# Nanobody recognition of a Sphingomonas TonB family protein

The target is a TonB family protein from Sphingomonas, possibly a single domain of it: MNPSIPSEVRKRGISGTAYLVCRVQRNKHLRNCSVLKETPAGSGFGAAALAASPKFRIYPPEVDGKPSDLAWVIVPIEYHFQE

The starting nanobody, numbered sequentially along its chain, is: QVQLQESGGGLVQAGGSLRLSCTVSGRLTDSTILGWFRQAAGKGREFVAAMIWGSGNTYHTDSVKGRFTISKDSAKNTMYLQMNSLKPEDTAVYYCAHISTNFGWLRASNVINWGQGTQVTVSS

This is the structural model for those sequences.
Amino acid sequence: MNPSIPSEVRKRGISGTAYLVCRVQRNKHLRNCSVLKETPAGSGFGAAALAASPKFRIYPPEVDGKPSDLAWVIVPIEYHFQE
Amino acid sequence: QVQLQESGGGLVQAGGSLRLSCTVSGRLTDSTILGWFRQAAGKGREFVAAMIWGSGNTYHTDSVKGRFTISKDSAKNTMYLQMNSLKPEDTAVYYCAHISTNFGWLRASNVINWGQGTQVTVSS
Repeated sequence: MNPSIPSEVRKRGISGTAYLVCRVQRNKHLRNCSVLKETPAGSGFGAAALAASPKFRIYPPEVDGKPSDLAWVIVPIEYHFQE
Repeated sequence: QVQLQESGGGLVQAGGSLRLSCTVSGRLTDSTILGWFRQAAGKGREFVAAMIWGSGNTYHTDSVKGRFTISKDSAKNTMYLQMNSLKPEDTAVYYCAHISTNFGWLRASNVINWGQGTQVTVSS
């Protein structure tokens, strides 16, 4: 399922990438996400990625062989226009 | 590539405060991620805190949350780490770091380049 396309992007028919920084929980959920950058700049992909972030799942890294929920991750979210 | 130089380390008693500085030369962009790591004797370099340069968004490891504050002075191309309520376990060499924006963790393995380090020693 594709993430939601920002309203401005739908009007212009563009593709791009949002980069988030998020904390990965032991249950693979993300929290405390913020926007690192978006391409193109001003596209709104960052805001769209933030809104979609509750749907994302990432395996937490292992610390001493065990999953950790203390890790911060940079996550790229690609948006592809198909209309 | 940016160059990083730390300063402000020293000896301080437990409960005390210290402010580290990281002066950056080279081009900073709004999406640049700068951070602080520390290395206690016999251990690896541990993530402490990071910021996104443009937005000022910050991230801290749990052990320093509420005690350490990362900040910047954009006019001086300088990042700071204000360390309050210092504990002996905070003793380490502190490094300023330029962290990659690629997919990955805020960890030493994703650091592009480091400063020289500054020693912080917290006595009981």

All structures and binding outcomes here are computational estimates, and none has been measured.

## CDR2 and CDR3 against the target's strands

The first candidate, I52F/S100Q, is predicted to bind more weakly than the starting design. In CDR2, I52 rests on target L36, and phenylalanine extends that contact to target V21. CDR3 position 100 only grazes target I74 with either side chain. These contacts offer no explanation for the decline.

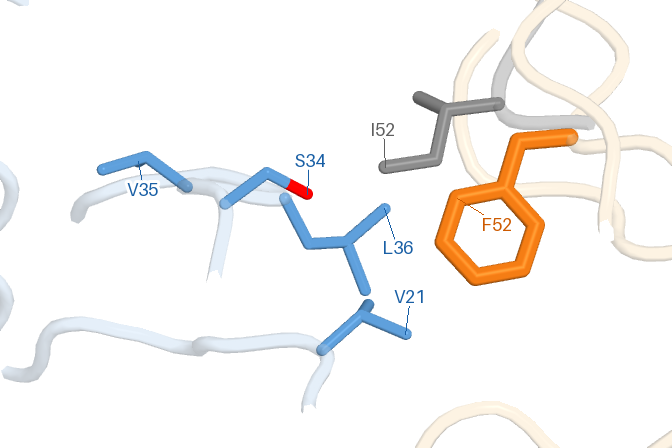
I52F near target V21 and L36, with the old side chain gray, the new one orange and target residues blue. Throughout, dashed lines are the polar contacts of just the one model drawn; the discussion ignores those that don't recur across predictions.

S31Y/G104I/W105N ranks far worse and yields no reliable complex. In the incumbent, which is still the starting design, S31 of CDR1 touches target K37, and the G104 backbone hydrogen-bonds to that of target I74. Binder W105 lies among target V24, I58, P60, P61 and A71 to V73. Asparagine seems too small and polar for that hydrophobic site, although any of the mutations could be responsible.

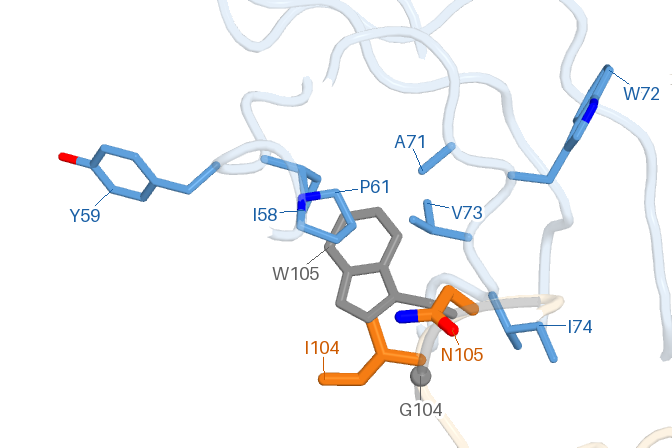
W105N and G104I beside target I58, P61 and A71 to I74.

For N57Y/S100T, the predicted effect is negative. N57 in CDR2 skims target S34 and V35, whereas tyrosine settles against S34. Threonine at binder position 100 stays as marginal to target I74 as serine, so the contacts reveal no clear cause.

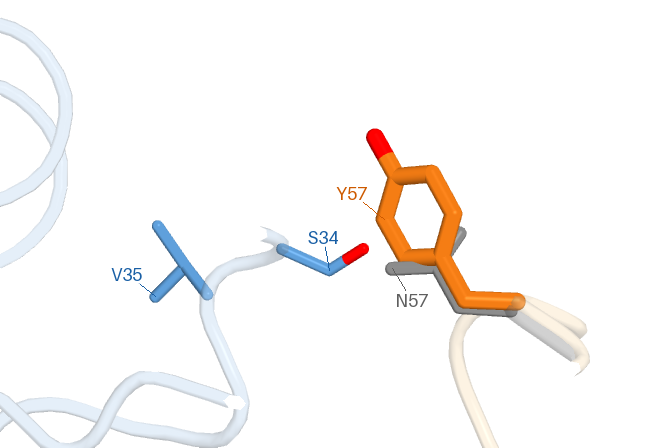
N57Y next to target S34 and V35.

Y59R/N102D/L106F also ranks worse. Arginine keeps binder Y59's hydrogen bond to target S34 and its contact with target W72, but loses target V21, possibly because it lacks a flat ring. Binder position 102 remains at the fringe of target I74. Phenylalanine at 106 preserves the leucine's contacts with target W72 and I74 and adds V21. The individual effects cannot be separated.

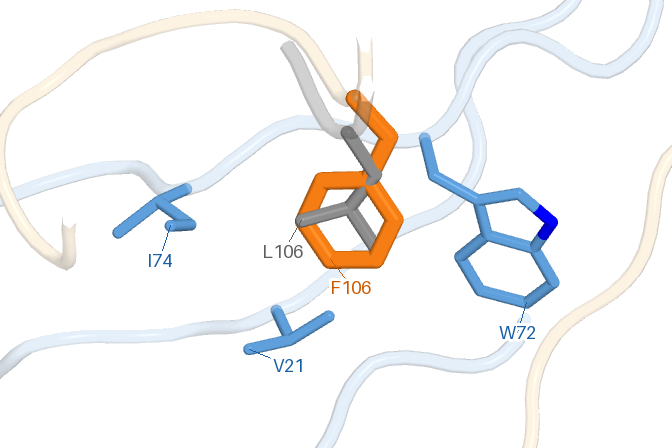
L106F with target V21, W72 and I74.

## The CDR3 backbone and the surrounding hydrophobic face

On its own, G104M is predicted to be damaging. The backbone hydrogen bond to target I74 survives, and methionine reaches target I58 and V73. Nearby contacts shift, however: binder I33 leaves target I74, and binder F103 leaves target P76. A side chain here may disturb the fit of the loops more than its added surface can repay.

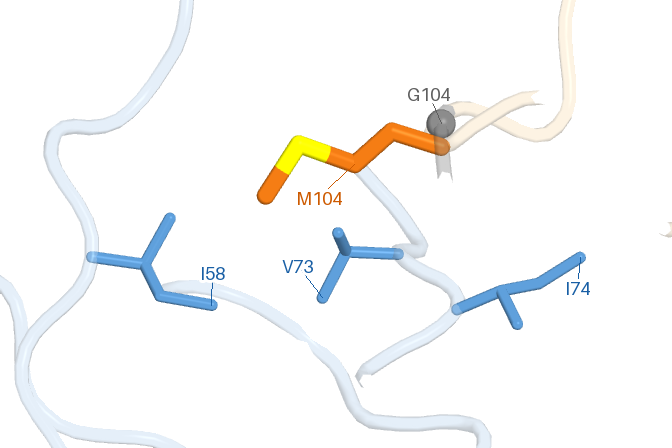
G104M among target I58, V73 and I74.

L106S is predicted to bind far more weakly, and no dependable pose emerges. Binder L106 forms a backbone hydrogen bond with target W72 while its side chain covers target W72 and I74. Serine could in principle make the same bond, so the loss of hydrophobic cover is the likely cause.

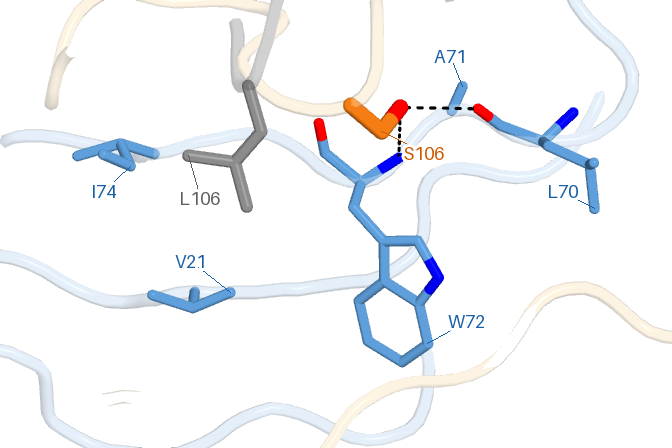
L106S near target V21, W72 and I74.

I52V/Y59K/T101E ranks below the incumbent. Valine still meets target L36 and also touches K37, while lysine retains the tyrosine's partners, target V21, S34 and W72. In CDR3, glutamate replaces T101's hydrogen bond to target K37 with a salt bridge but gives up target L36. Framework H60 also loses its hydrogen bond to target W72. An exposed salt bridge competes with water and may not offset these losses.

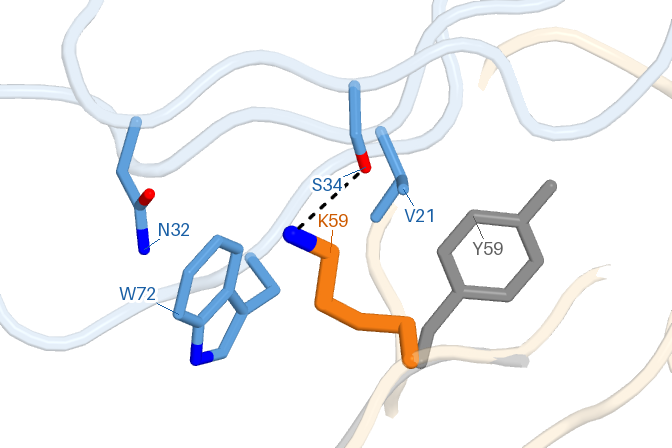
Y59K near target V21, S34 and W72, with the earlier binder laid onto the new pose.

The predicted effect of I33Y is negative. This CDR1 isoleucine contacts target L36 and I74, and tyrosine adds V21. Binder L106 meanwhile loses its contact with target I74, suggesting that the ring crowds a patch that CDR3 already serves.

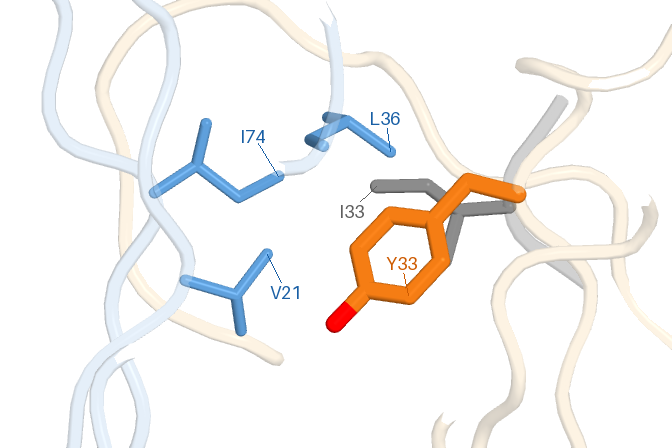
I33Y against target V21, L36 and I74.

## The target's proline loop and neighboring strand

W105Y is predicted to bind more tightly and becomes the incumbent. Tyrosine covers less of the target than tryptophan, keeping P60, P61 and V73, but it gains a hydrogen bond to the backbone of the target's Y59. Binder F103 also reaches target I58. The benefit plausibly comes from combining an aromatic face, well suited to proline rings, with a hydroxyl that can bond to the loop.

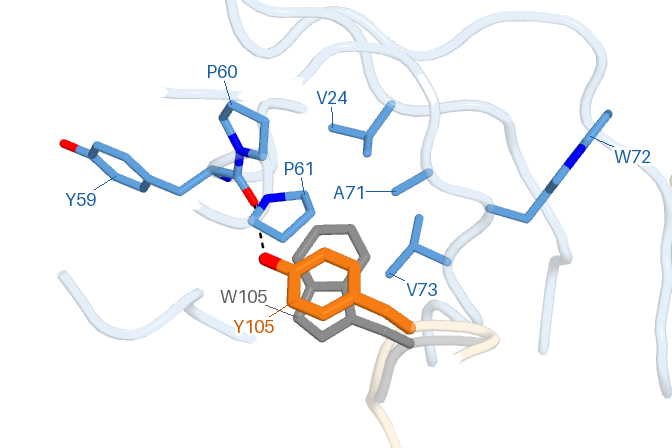
W105Y beside target Y59, P60, P61 and V73.

Y59W/F103W/G104E ranks worse than this new incumbent. Tryptophan at binder position 59 keeps target V21 and W72 but drops the hydrogen bond to S34. At 103, the larger ring stays near the target's N terminus and P76 while leaving I58. Glutamate at 104 retains only the backbone bond to target I74, and framework H60 loses its bond to target W72. The missing hydrogen bonds may contribute, but no mutation is isolated.

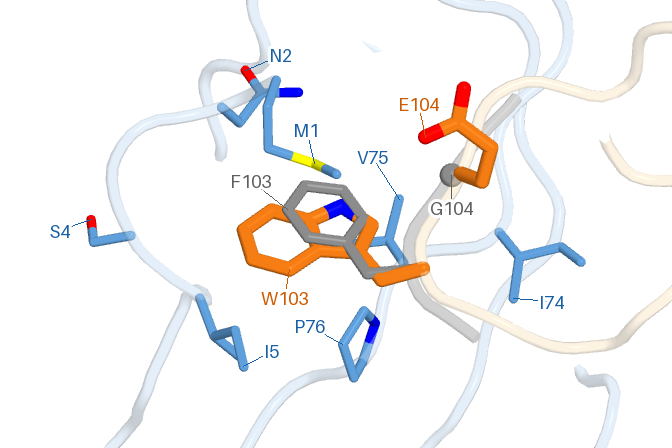
F103W and G104E near target N2, S4, I5, I74 and P76.

I52Y/S100P/L106F is predicted to be advantageous, and all three mutations are carried forward. Binder Y52 keeps target L36, and P100 remains peripheral to target I74, though proline may stiffen CDR3. Binder F106 adds target V21 to its contacts with W72 and I74, and framework F47 now meets target W72. The gain comes despite losses, including binder Y59's hydrogen bond to target S34. Fuller hydrophobic cover is a possible reason, but L106F also appeared in a candidate that ranked worse and cannot take sole credit.

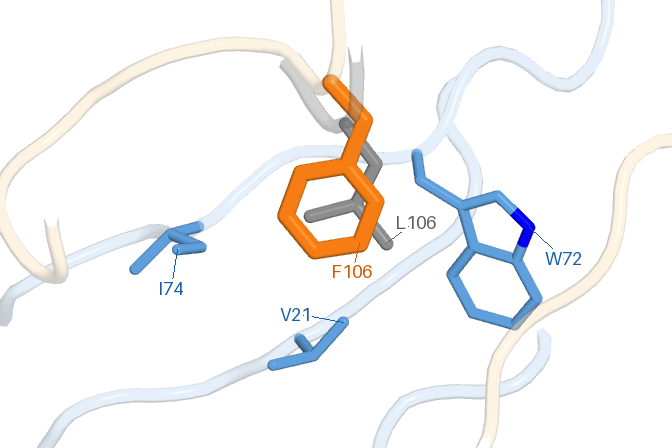
L106F against target V21, W72 and I74.

With Y105G, the design ranks far worse and has no trustworthy binding pose. Glycine removes both the ring that lies against target P60, P61 and V73 and the hydroxyl available to the target's Y59 backbone. This side chain appears to anchor the interface.

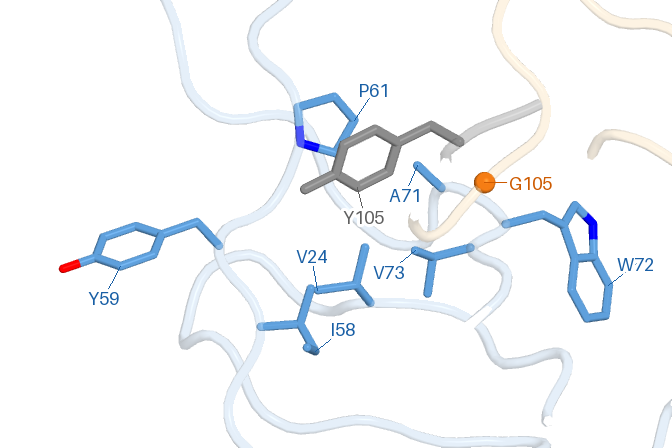
Y105G near target Y59, P61 and V73, with the variant laid onto the earlier design's pose.

## CDR1 and the flanks of CDR3

S31Y alone is predicted to be severely damaging. The serine only brushes target K37, whereas tyrosine lies against it, and binder F103 loses target I58. These modest changes do not account for so large a drop, though the bulky ring may alter how the nanobody sits.

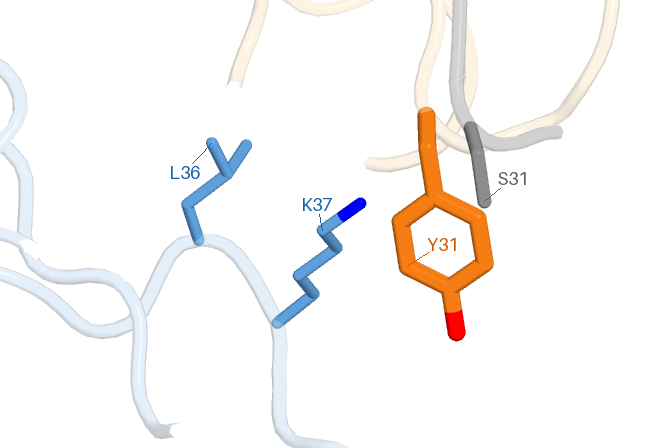
S31Y beside target L36 and K37.

S31N/P100Y/G104V ranks far worse as well, with no credible complex to inspect. Binder S31 and P100 scarcely reach the target in the incumbent, while G104 bonds to the backbone of target I74. Branched valine might obstruct that close approach, and losing proline might loosen the loop, but neither idea is tested separately.

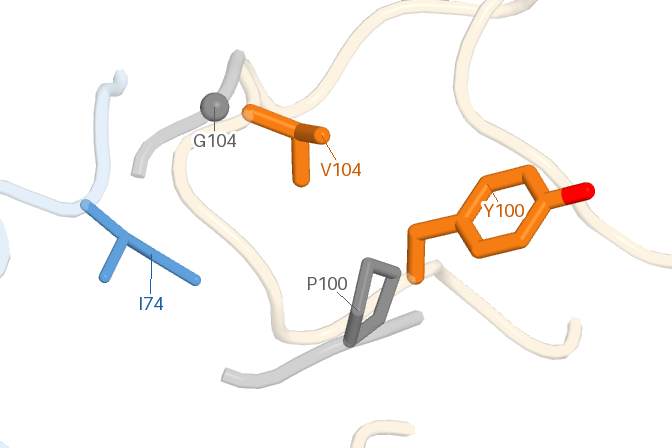
G104V and P100Y near target I74.

F103M/R107I is predicted to bind more tightly, and the pair joins the incumbent. Methionine keeps target P76 while giving up I58 and V73. Isoleucine, like arginine before it, touches target P61, but with a wholly nonpolar side chain. Binder Y105 now extends to target V24 and I58, although binder T101 leaves target L36 and binder F106 leaves target V21. The pair may let the tyrosine seat more fully.

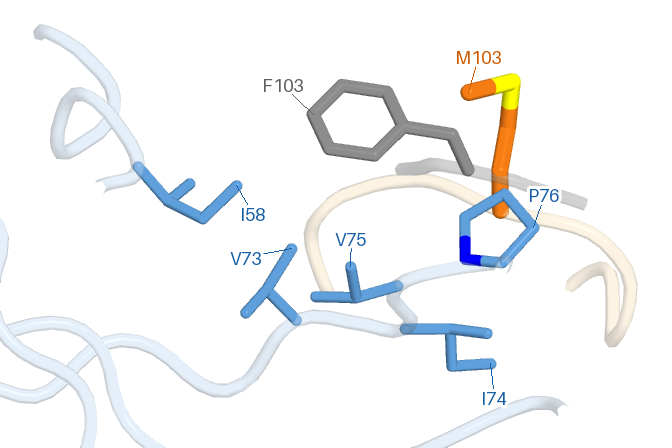
F103M near target I58, V73 and P76.

## The aromatic residues of CDR3

The predicted effect of P100N/Y105G is strongly negative, and the pose becomes uncertain. Binder P100 contributes little direct contact, whereas binder Y105 spans target V24, I58, P60, P61 and V73. The earlier result for Y105G alone suggests that removing the ring is enough to explain this one.

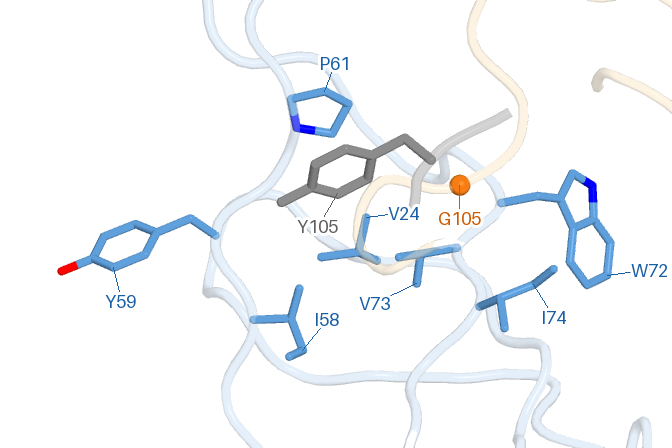
Y105G near target V24, I58, Y59 and P61, with the variant laid onto the earlier design's pose.

Y105I is predicted to bind far more weakly. Isoleucine retains target P61 and V73 but loses V24, I58, P60 and the hydrogen bond to the target's Y59 backbone. Binder I107 also comes away from target P61. Hydrophobicity alone seems insufficient where the site calls for a long, flat ring.

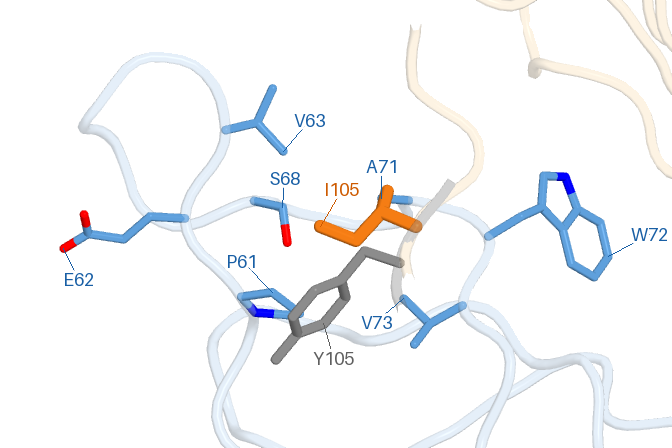
Y105I next to target P61, W72 and V73.

I33M/N102S/Y105F ranks far worse and cannot be placed reliably on the target. In the incumbent, I33 leans on target L36, and N102 lightly touches target Y19, I74 and P76. Phenylalanine keeps the ring at binder position 105 but lacks the hydroxyl. The result fits a role for that hydrogen bond, though the accompanying mutations leave it unproven.

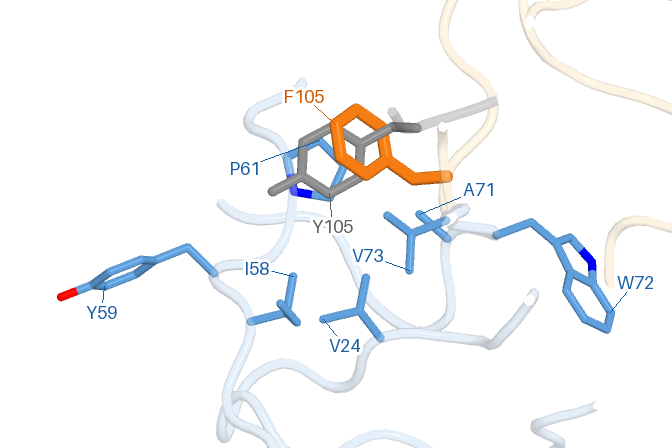
Y105F near target Y59, P61 and V73, with the variant laid onto the earlier design's pose.

I33L/N102L/F106H is predicted to be heavily damaging, again without a convincing pose. The leucines reshape binder I33's contact with target L36 and replace the polar, peripheral N102. Histidine puts a more polar ring where binder F106 covers target W72 and I74. That would echo the result for L106S, but the other mutations may share responsibility.

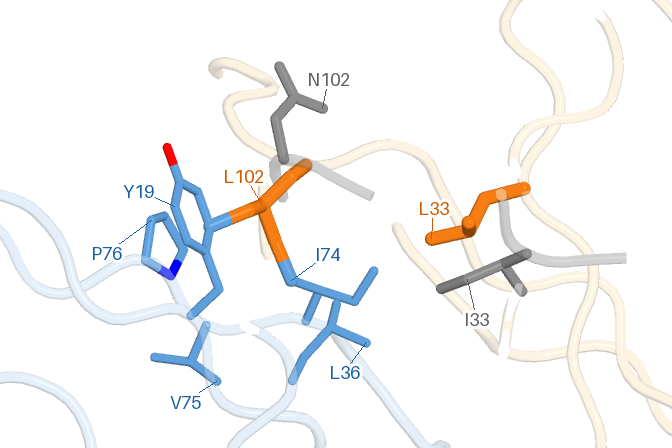
N102L and I33L near target Y19, L36, I74 and P76.

## The interface as a whole

The best design carries I52Y/S100P/F103M/W105Y/L106F/R107I. It ranks far better than the starting nanobody, and its interface is predicted with confidence.

Its sequence is: QVQLQESGGGLVQAGGSLRLSCTVSGRLTDSTILGWFRQAAGKGREFVAAMYWGSGNTYHTDSVKGRFTISKDSAKNTMYLQMNSLKPEDTAVYYCAHIPTNMGYFIASNVINWGQGTQVTVSS

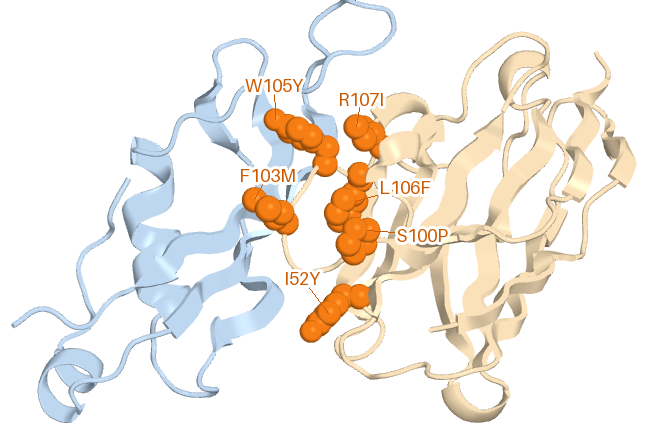
The final complex, with the target pale blue, the binder pale orange and side chains that differ from the start as orange spheres.

The predictions favor a CDR3 that pairs with the target's W72 to I74 strand through the backbones of binder positions 104 and 106. Glycine is preferred at 104. Position 105 wants a large aromatic side chain against the target's proline loop, best of all tyrosine, which can hydrogen-bond to the target's Y59 backbone. Position 106 wants a sizable hydrophobe, such as leucine or phenylalanine, over target W72 and I74. On either side, binder M103 and I107 are favored as a pair, meeting target P76 and P61.

Around this core, binder I33 and Y52 cover target L36, while binder F47 and Y59 meet target W72. Polar support comes from binder H60 bonding to target W72, binder D62 forming a salt bridge with target R23, and binder T101 bonding to target K37.

The predictions argue against small or aliphatic replacements at binder position 105, polar ones at 106, a side chain at 104, and tyrosine at 31 or 33. Extra contact does not by itself improve predicted binding, especially when it displaces neighbors that already fit.